Interviewer: The target is coenzyme PQQ synthesis D from Thermodesulfobacteriota: MSWFSKRPPQPTIPRSEALNMVPVRNSGVQATSTPDGLVRLAYPLAIKPWFGRLAEKVNLWDQRPMIKRLELDEMGSFVWDRIDGQRSVRRIAGEFAAHYGLQPREAELSVTAFIKTIGQRGLIGLR

The starting minibinder is: NEFLRRFERLKPEFEEYLKRVRKREEERFKKLSNPEKSVRPSPSDIVQDALIEFFKERGLKDPELFWALLDYFEKKVEEEEQ

Computed backbone of the complex, before any changes:
Amino acid sequence: MSWFSKRPPQPTIPRSEALNMVPVRNSGVQATSTPDGLVRLAYPLAIKPWFGRLAEKVNLWDQRPMIKRLELDEMGSFVWDRIDGQRSVRRIAGEFAAHYGLQPREAELSVTAFIKTIGQRGLIGLR
Amino acid sequence: NEFLRRFERLKPEFEEYLKRVRKREEERFKKLSNPEKSVRPSPSDIVQDALIEFFKERGLKDPELFWALLDYFEKKVEEEEQ
């Protein structure tokens, strides 16, 4: 399924400041490849102490991270592979457009939305 | 013992809860727009979130029991992937 097979939300043009930002992978994220070439991400998530003081005294939480695991589809994997701390969002979108034969504006909106999505999950930072 | 008895009691309760959560997540995922569909949570990720909410909703505050149930169900769903 492609990123454009559904009715998209009304497009907004990203501001130039967002396109000039440089995404950087969170150092705690481990990436592997599936046999089909897709990216799988694994990263630790600290459990916040909602159990109260009993959880602190048992000490089970201090020694064991909860590992979150996600899989990216083909287009997401393409973008992830180009998050190197050097390429701006604009450059990644340009490479995305060239690879998939998309209009530059369409690619910029889609890549920016994907970057926002994985940023909200804590997988990257922006500089 | 008390731990094992609680574990065996909660195991089927969470299994039913998890089935409902997994069904809802599949339906929710089908309705997502691109690029949100570019990121698919693993079965283990779904178990983690479901178990956290299961404990919160029931006021359970036993970390040892939480980790034991998490280990059991994460292993079970990952084996289903194979």
């Amino acid at each position: 399924m492609s990123w454009f097979s559904k009715r998209p939300p009304q497009p907004t043009i990203p501001r130039s400041e967002a396109l000039n930002m440089v995404p950087v992978r969170n150092s705690g994220v481990q990436a592997t490849s599936t046999p089909d070439g897709l990216v799988r991400l694994a990263y630790p998530l600290a459990i916040k102490p909602w159990f109260g003081r009993l959880a602190e005294k048992v000490n089970l939480w201090d020694q064991r991270p909860m590992i979150k695991r996600l899989e990216l589809d083909e287009m997401g994997s393409f973008v992830w592979d180009r998050i190197d701390g050097q390429r701006s969002v604009r450059r990644i979108a340009g490479e995305f457009a060239a690879h998939y034969g998309l209009q530059p504006r369409e690619a910029e909106l889609s890549v920016t939305a994907f970057i926002k999505t994985i940023g909200q999950r804590g997988l990257i930072g922006l500089r | 013992n008390e731990f094992l008895r609680r574990f065996e009691r909660l195991k089927p309760e969470f299994e039913e809860y998890l089935k409902r959560v997994r069904k809802r997540e599949e339906e929710r995922f089908k309705k997502l727009s691109n690029p949100e569909k570019s990121v698919r949570p693993s079965p283990s990720d779904i178990v983690q979130d479901a178990l956290i909410e299961f404990f919160k909703e029931r006021g359970l505050k036993d970390p040892e029991l939480f980790w034991a149930l998490l280990d059991y169900f994460e292993k079970k769903v990952e084996e289903e992937e194979q």

Designer: Every structure and outcome here is a computer prediction, with nothing measured in a lab.

Interviewer: What does K30E/N34I do to the binder?

Designer: Predicted affinity stays about level. Neither position holds a lasting contact with the target before or after, so the starting design remains the template, the best design so far.

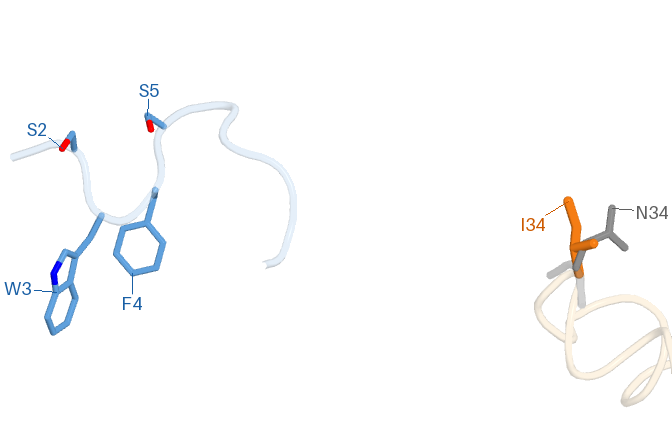
N34I with target S2, W3, F4 and S5, showing the old side chain in gray, the new one in orange and target residues in blue. Dashes in these pictures mark polar contacts in a single prediction; the description keeps to bonds found in a majority of the models.

Interviewer: And S38T/Q48G?

Designer: Computed binding goes down sharply. Binder S38 hydrogen-bonds to target D73 and rests against F114, while binder Q48 touches target M66 and bonds to the I67 backbone. The mutant cannot be placed reliably, so its contacts are unknown, and neither swap can be blamed alone.

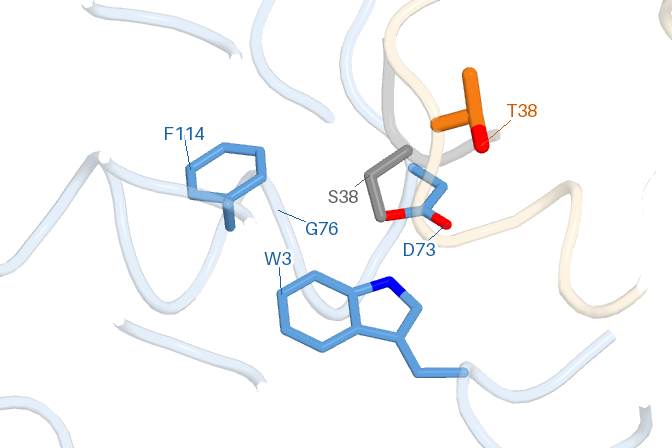
S38T laid onto the template's pose, with target W3, D73, G76 and F114.

Interviewer: How about L32K/S38W/D45Q?

Designer: It is predicted to bind far more tightly and becomes the template. Binder W38 keeps the backbone bond to target D73 and spreads across D73, M75, G76, F96, S110 and F114, plausibly filling a largely nonpolar pocket that serine cannot. Binder Q45 gives up a salt bridge to target K68 but bonds to the R69 backbone, while position 32 stays out of contact.

The pose also shifts: binder I52 meets target P49, binder K61 meets target W50, and binder E81 pairs with target R40, while binder D49 parts from target K68. This mutant alone cannot divide the credit.

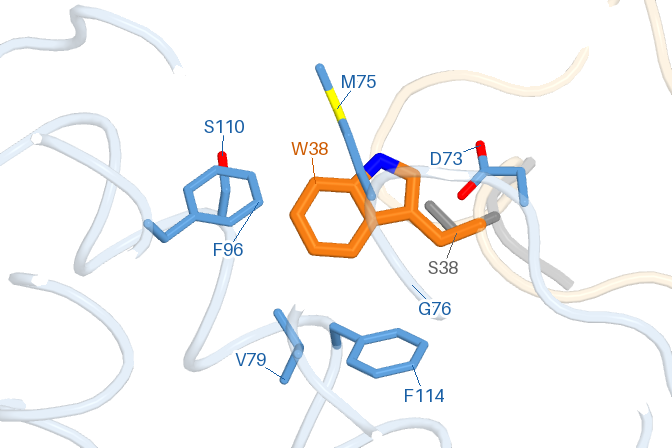
S38W with target D73, M75, G76, V79, F96, S110 and F114.

Interviewer: What happens with R40T on the binder's strand?

Designer: Predicted affinity decreases. The backbone bond to target E71 survives, but packing against E71 goes, and binder I52 leaves target P49. Threonine may be too short to lie along that glutamate as the positively charged arginine does.

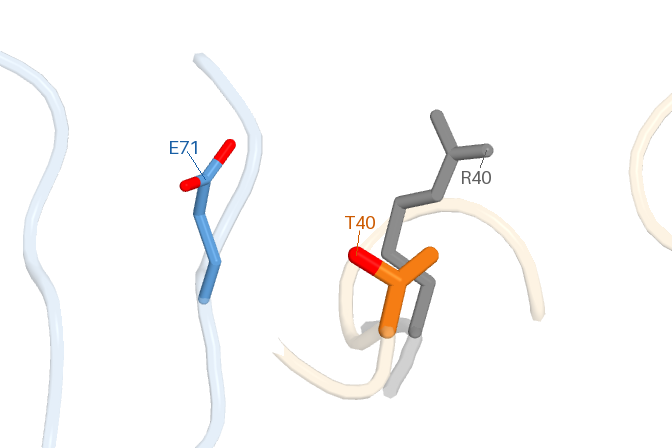
R40T with target E71.

Interviewer: And R40Q/P41Q/E81R?

Designer: The calculation disfavors it. Binder Q40 also loses the packing on target E71, and position 41 still only grazes the target. Binder R81 forms a salt bridge with target E71 but faces target R40, a likely repulsion where there was an attraction.

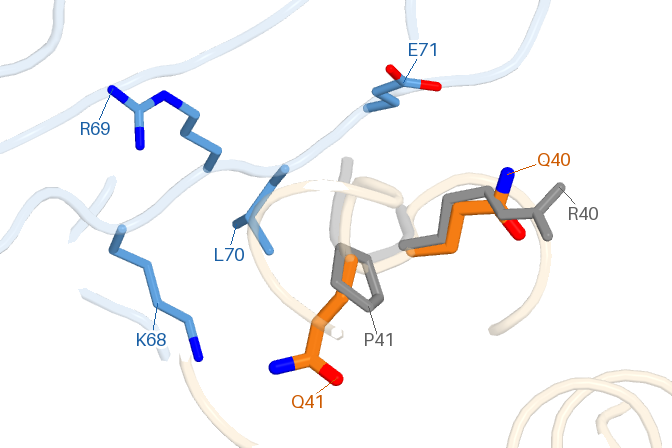
R40Q/P41Q with target K68, R69, L70 and E71.

Interviewer: What does L60V do?

Designer: Computed binding hardly moves. This binder loop leucine only brushes target W50 and F51, so little seems to be lost when the shorter valine drops those contacts.

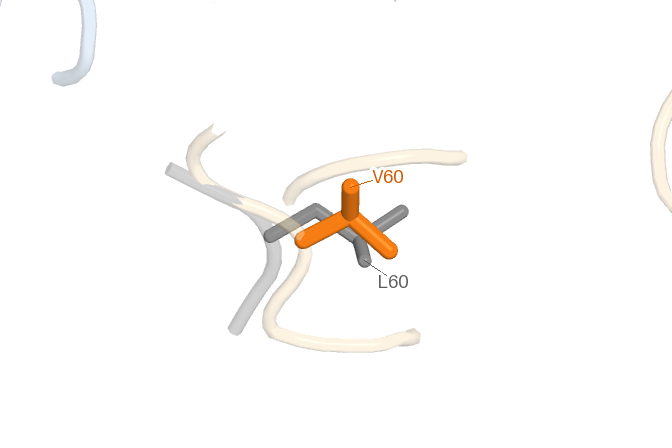
L60V, with no target residue near enough to draw.

Interviewer: What about E64K?

Designer: It is expected to enhance affinity and joins the template. The swap reverses a charge on the binder's third helix, but neither side chain steadily touches the target, so contacts don't explain the gain.

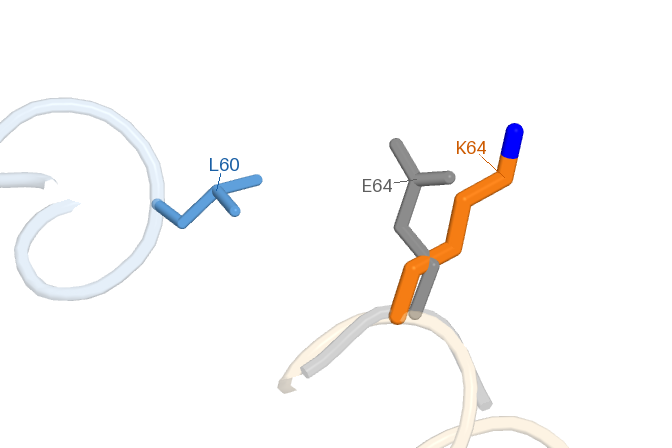
E64K with target L60.

Interviewer: And L69V/K75A, on the same helix?

Designer: Predicted affinity increases, and both swaps are carried forward. Neither position engages the target, though binder P35 now rests on target F114 and binder F55 on target F51. The effect may be indirect, and it could come from either swap.

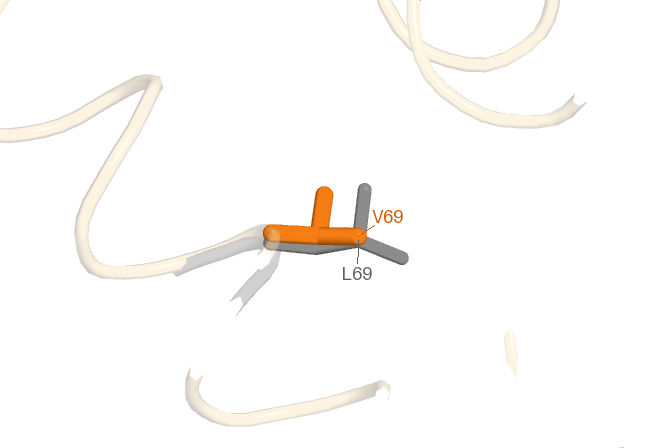
L69V, with no target residue near enough to draw.

Interviewer: How does R40Y/S44F/W67E fare?

Designer: It is predicted to bind more weakly. Binder Y40 lies along target E71, L72 and D73, and binder F44 against target R40 and R69. However, binder W67 had covered target W61, R64 and M66, where glutamate offers only a salt bridge to R64. Contacts with target W50 and F51 also go. The lost nonpolar packing may outweigh the additions, though no swap is isolated.

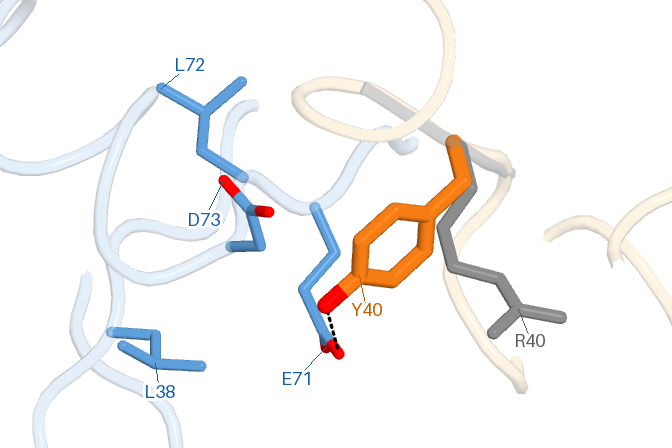
R40Y with target L38, E71, L72 and D73.

Interviewer: What if Q45D restores the starting residue?

Designer: Computed binding goes down. Aspartate still touches target K68 and R69 and bonds to the R69 backbone, and binder D49 regains its salt bridge to target K68. But binder S42 leaves target L70 and binder F55 leaves target F51, suggesting a poorer overall fit.

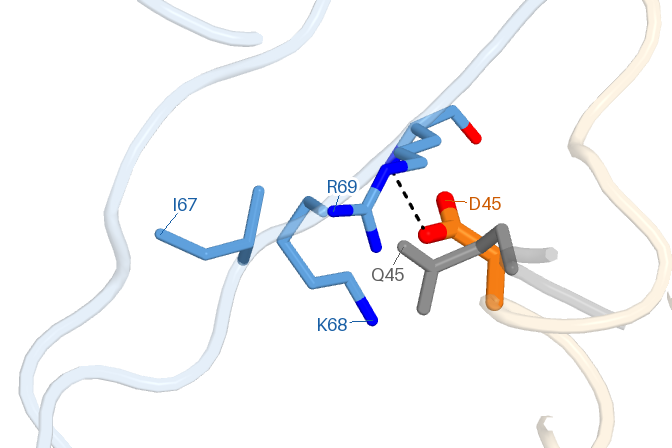
Q45D with target I67, K68 and R69.

Interviewer: And Q45E?

Designer: Predicted affinity decreases greatly. Glutamate gains a salt bridge to target R121 but loses both the packing and the hydrogen bond with R69. It has glutamine's shape without the amide that can donate a hydrogen bond, which may matter here. The binder again sheds contacts with target L70 and F51, along with its salt bridge to target R40.

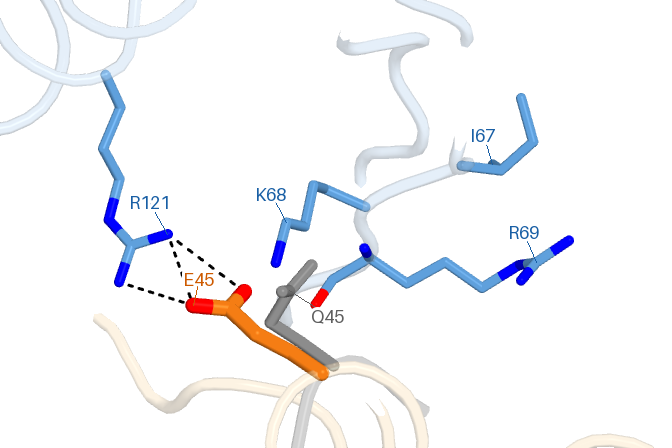
Q45E with target I67, K68, R69 and R121.

Interviewer: What comes of W38L?

Designer: This mutant is predicted to bind far more weakly. Leucine retains the backbone bond to target D73, but its packing shrinks to F114 alone, and binder P35 and S42 lose contacts too. Being nonpolar is apparently not enough: the pocket seems to need tryptophan's broad ring system.

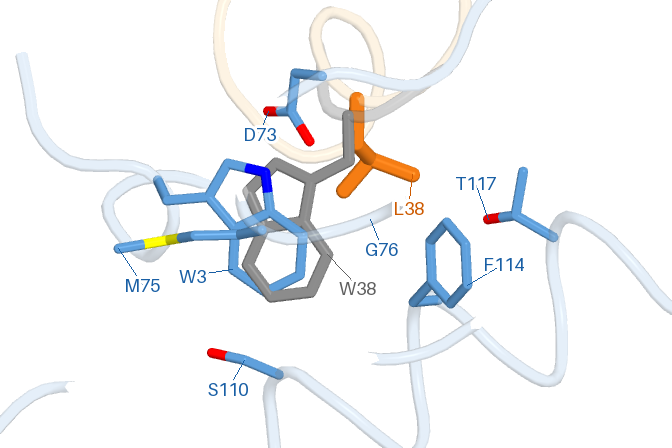
W38L with target D73, M75, G76, S110 and F114.

Interviewer: How about Q45T?

Designer: It is strongly disfavored by the calculation. Threonine keeps the hydrogen bond to the target's R69 backbone, so that bond alone seems insufficient. The short, branched side chain no longer lies against R69, while binder S42 leaves target L70 and binder E81 parts from target R40.

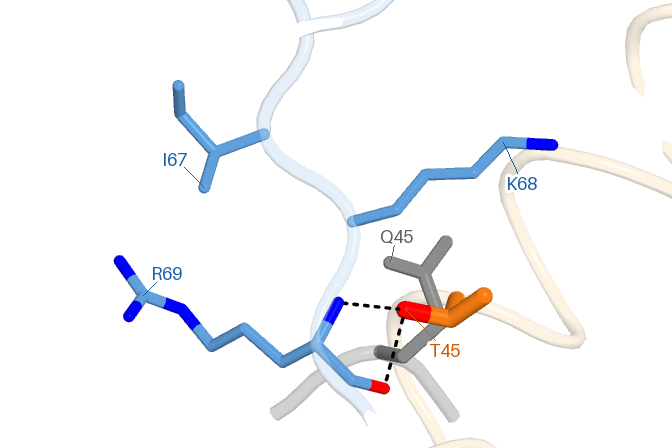
Q45T with target I67, K68 and R69.

Interviewer: And R40Y/Q48L?

Designer: Computed binding falls steeply. Binder Y40 again adds packing along target E71 to D73. Binder L48 still touches target M66, but its side chain cannot hydrogen-bond to the I67 backbone. That is a plausible cause, though the tyrosine may share the blame.

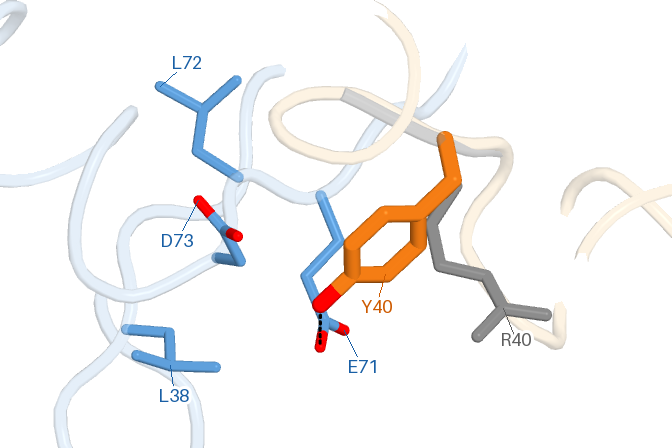
R40Y with target L38, E71, L72 and D73.

Interviewer: What does Q45R do?

Designer: It is expected to reduce affinity greatly. Arginine still touches target K68, but loses its hold on R69 and brings a positive charge near target R121. As with every replacement for binder Q45, the salt bridge from binder D49 to target K68 returns while binder S42 leaves target L70. Glutamine may therefore help seat this whole stretch.

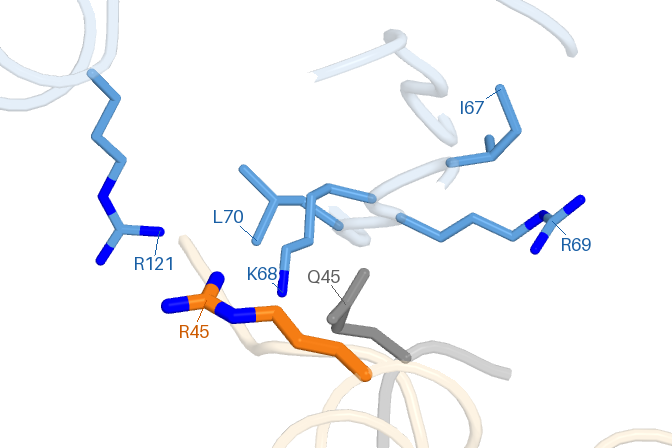
Q45R with target I67, K68, R69, L70 and R121.

Interviewer: What about L60V on the current template?

Designer: Predicted affinity is again about the same, and the template stays. The valine only skims target W50. Binder F55 comes off target F51 at no evident cost.

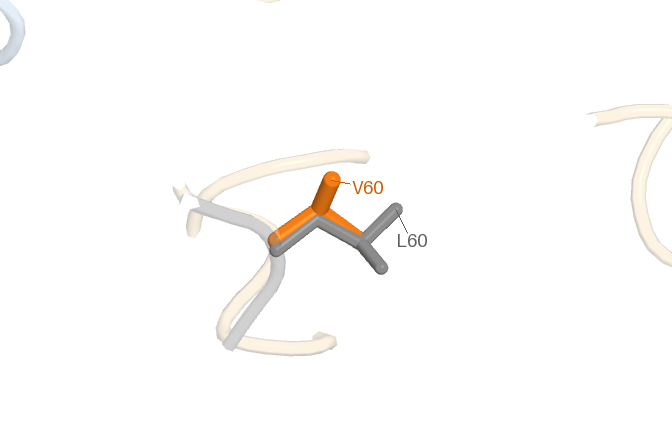
L60V, with no target residue close enough to show.

Interviewer: And F55M/K61M?

Designer: The calculation has no real preference, so neither swap is kept. Binder M55 gives up target F51 and just grazes W50. Binder M61 rests on target W50 as the lysine did, suggesting that this contact uses the chain's nonpolar length more than its charge.

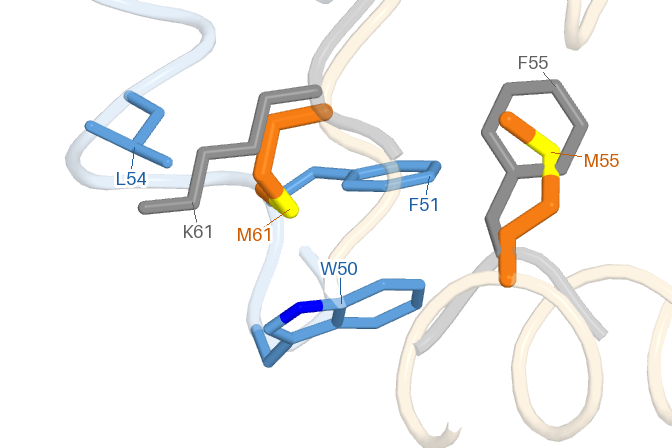
F55M/K61M with target W50, F51 and L54.

Interviewer: How does P43K/I52D/L60E turn out?

Designer: It is predicted to bind more weakly. Binder positions 43 and 60 have only faint contacts to lose. Binder D52 keeps target P49 and bonds to the F51 backbone, but loses M66. Placing acids beside this nonpolar patch is probably costly, though the swaps cannot be separated.

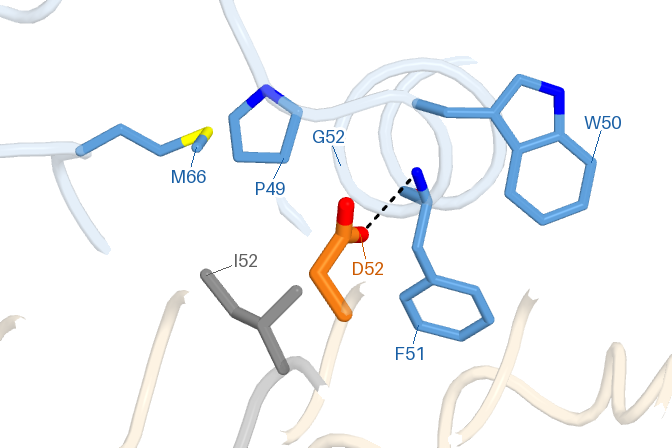
I52D with target P49, W50, F51, G52 and M66.

Interviewer: Which design is best overall?

Designer: The one carrying L32K/S38W/D45Q/E64K/L69V/K75A, which has a confidently modelled interface and is predicted to bind far more tightly than the start. Its sequence is: NEFLRRFERLKPEFEEYLKRVRKREEERFKKKSNPEKWVRPSPSQIVQDALIEFFKERGLKDPKLFWAVLDYFEAKVEEEEQ

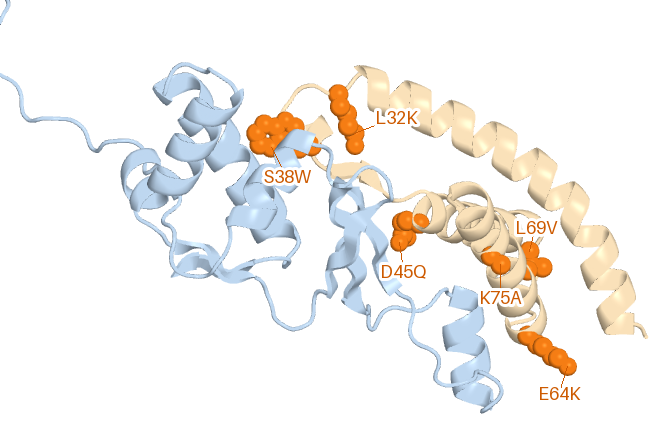
The final complex, with the target in pale blue, the binder in pale orange and side chains that differ from the start as orange spheres.

Interviewer: What does this target want from a binder?

Designer: The predictions most clearly favor tryptophan at binder position 38, in the pocket around target M75, F96 and F114, and neutral glutamine at binder position 45, against target K68 and R69. The backbones of binder residues 38, 40 and 42 pair with target D73, E71 and R69, while binder V39 covers target L70 and L72. Arginine is preferred to threonine at binder position 40.

Combined swaps suggest, less firmly, keeping binder Q48 for its bond to target I67, nonpolar binder I52 and W67 around target M66, and acidic binder E81 opposite target R40. Binder positions 30, 34, 55, 60 and 61 tolerate the swaps tried, while K64 and the V69/A75 pair are favored without direct contact.

The predictions argue against shrinking binder W38, putting a charged or short side chain at 45, and trading close packing for a salt bridge.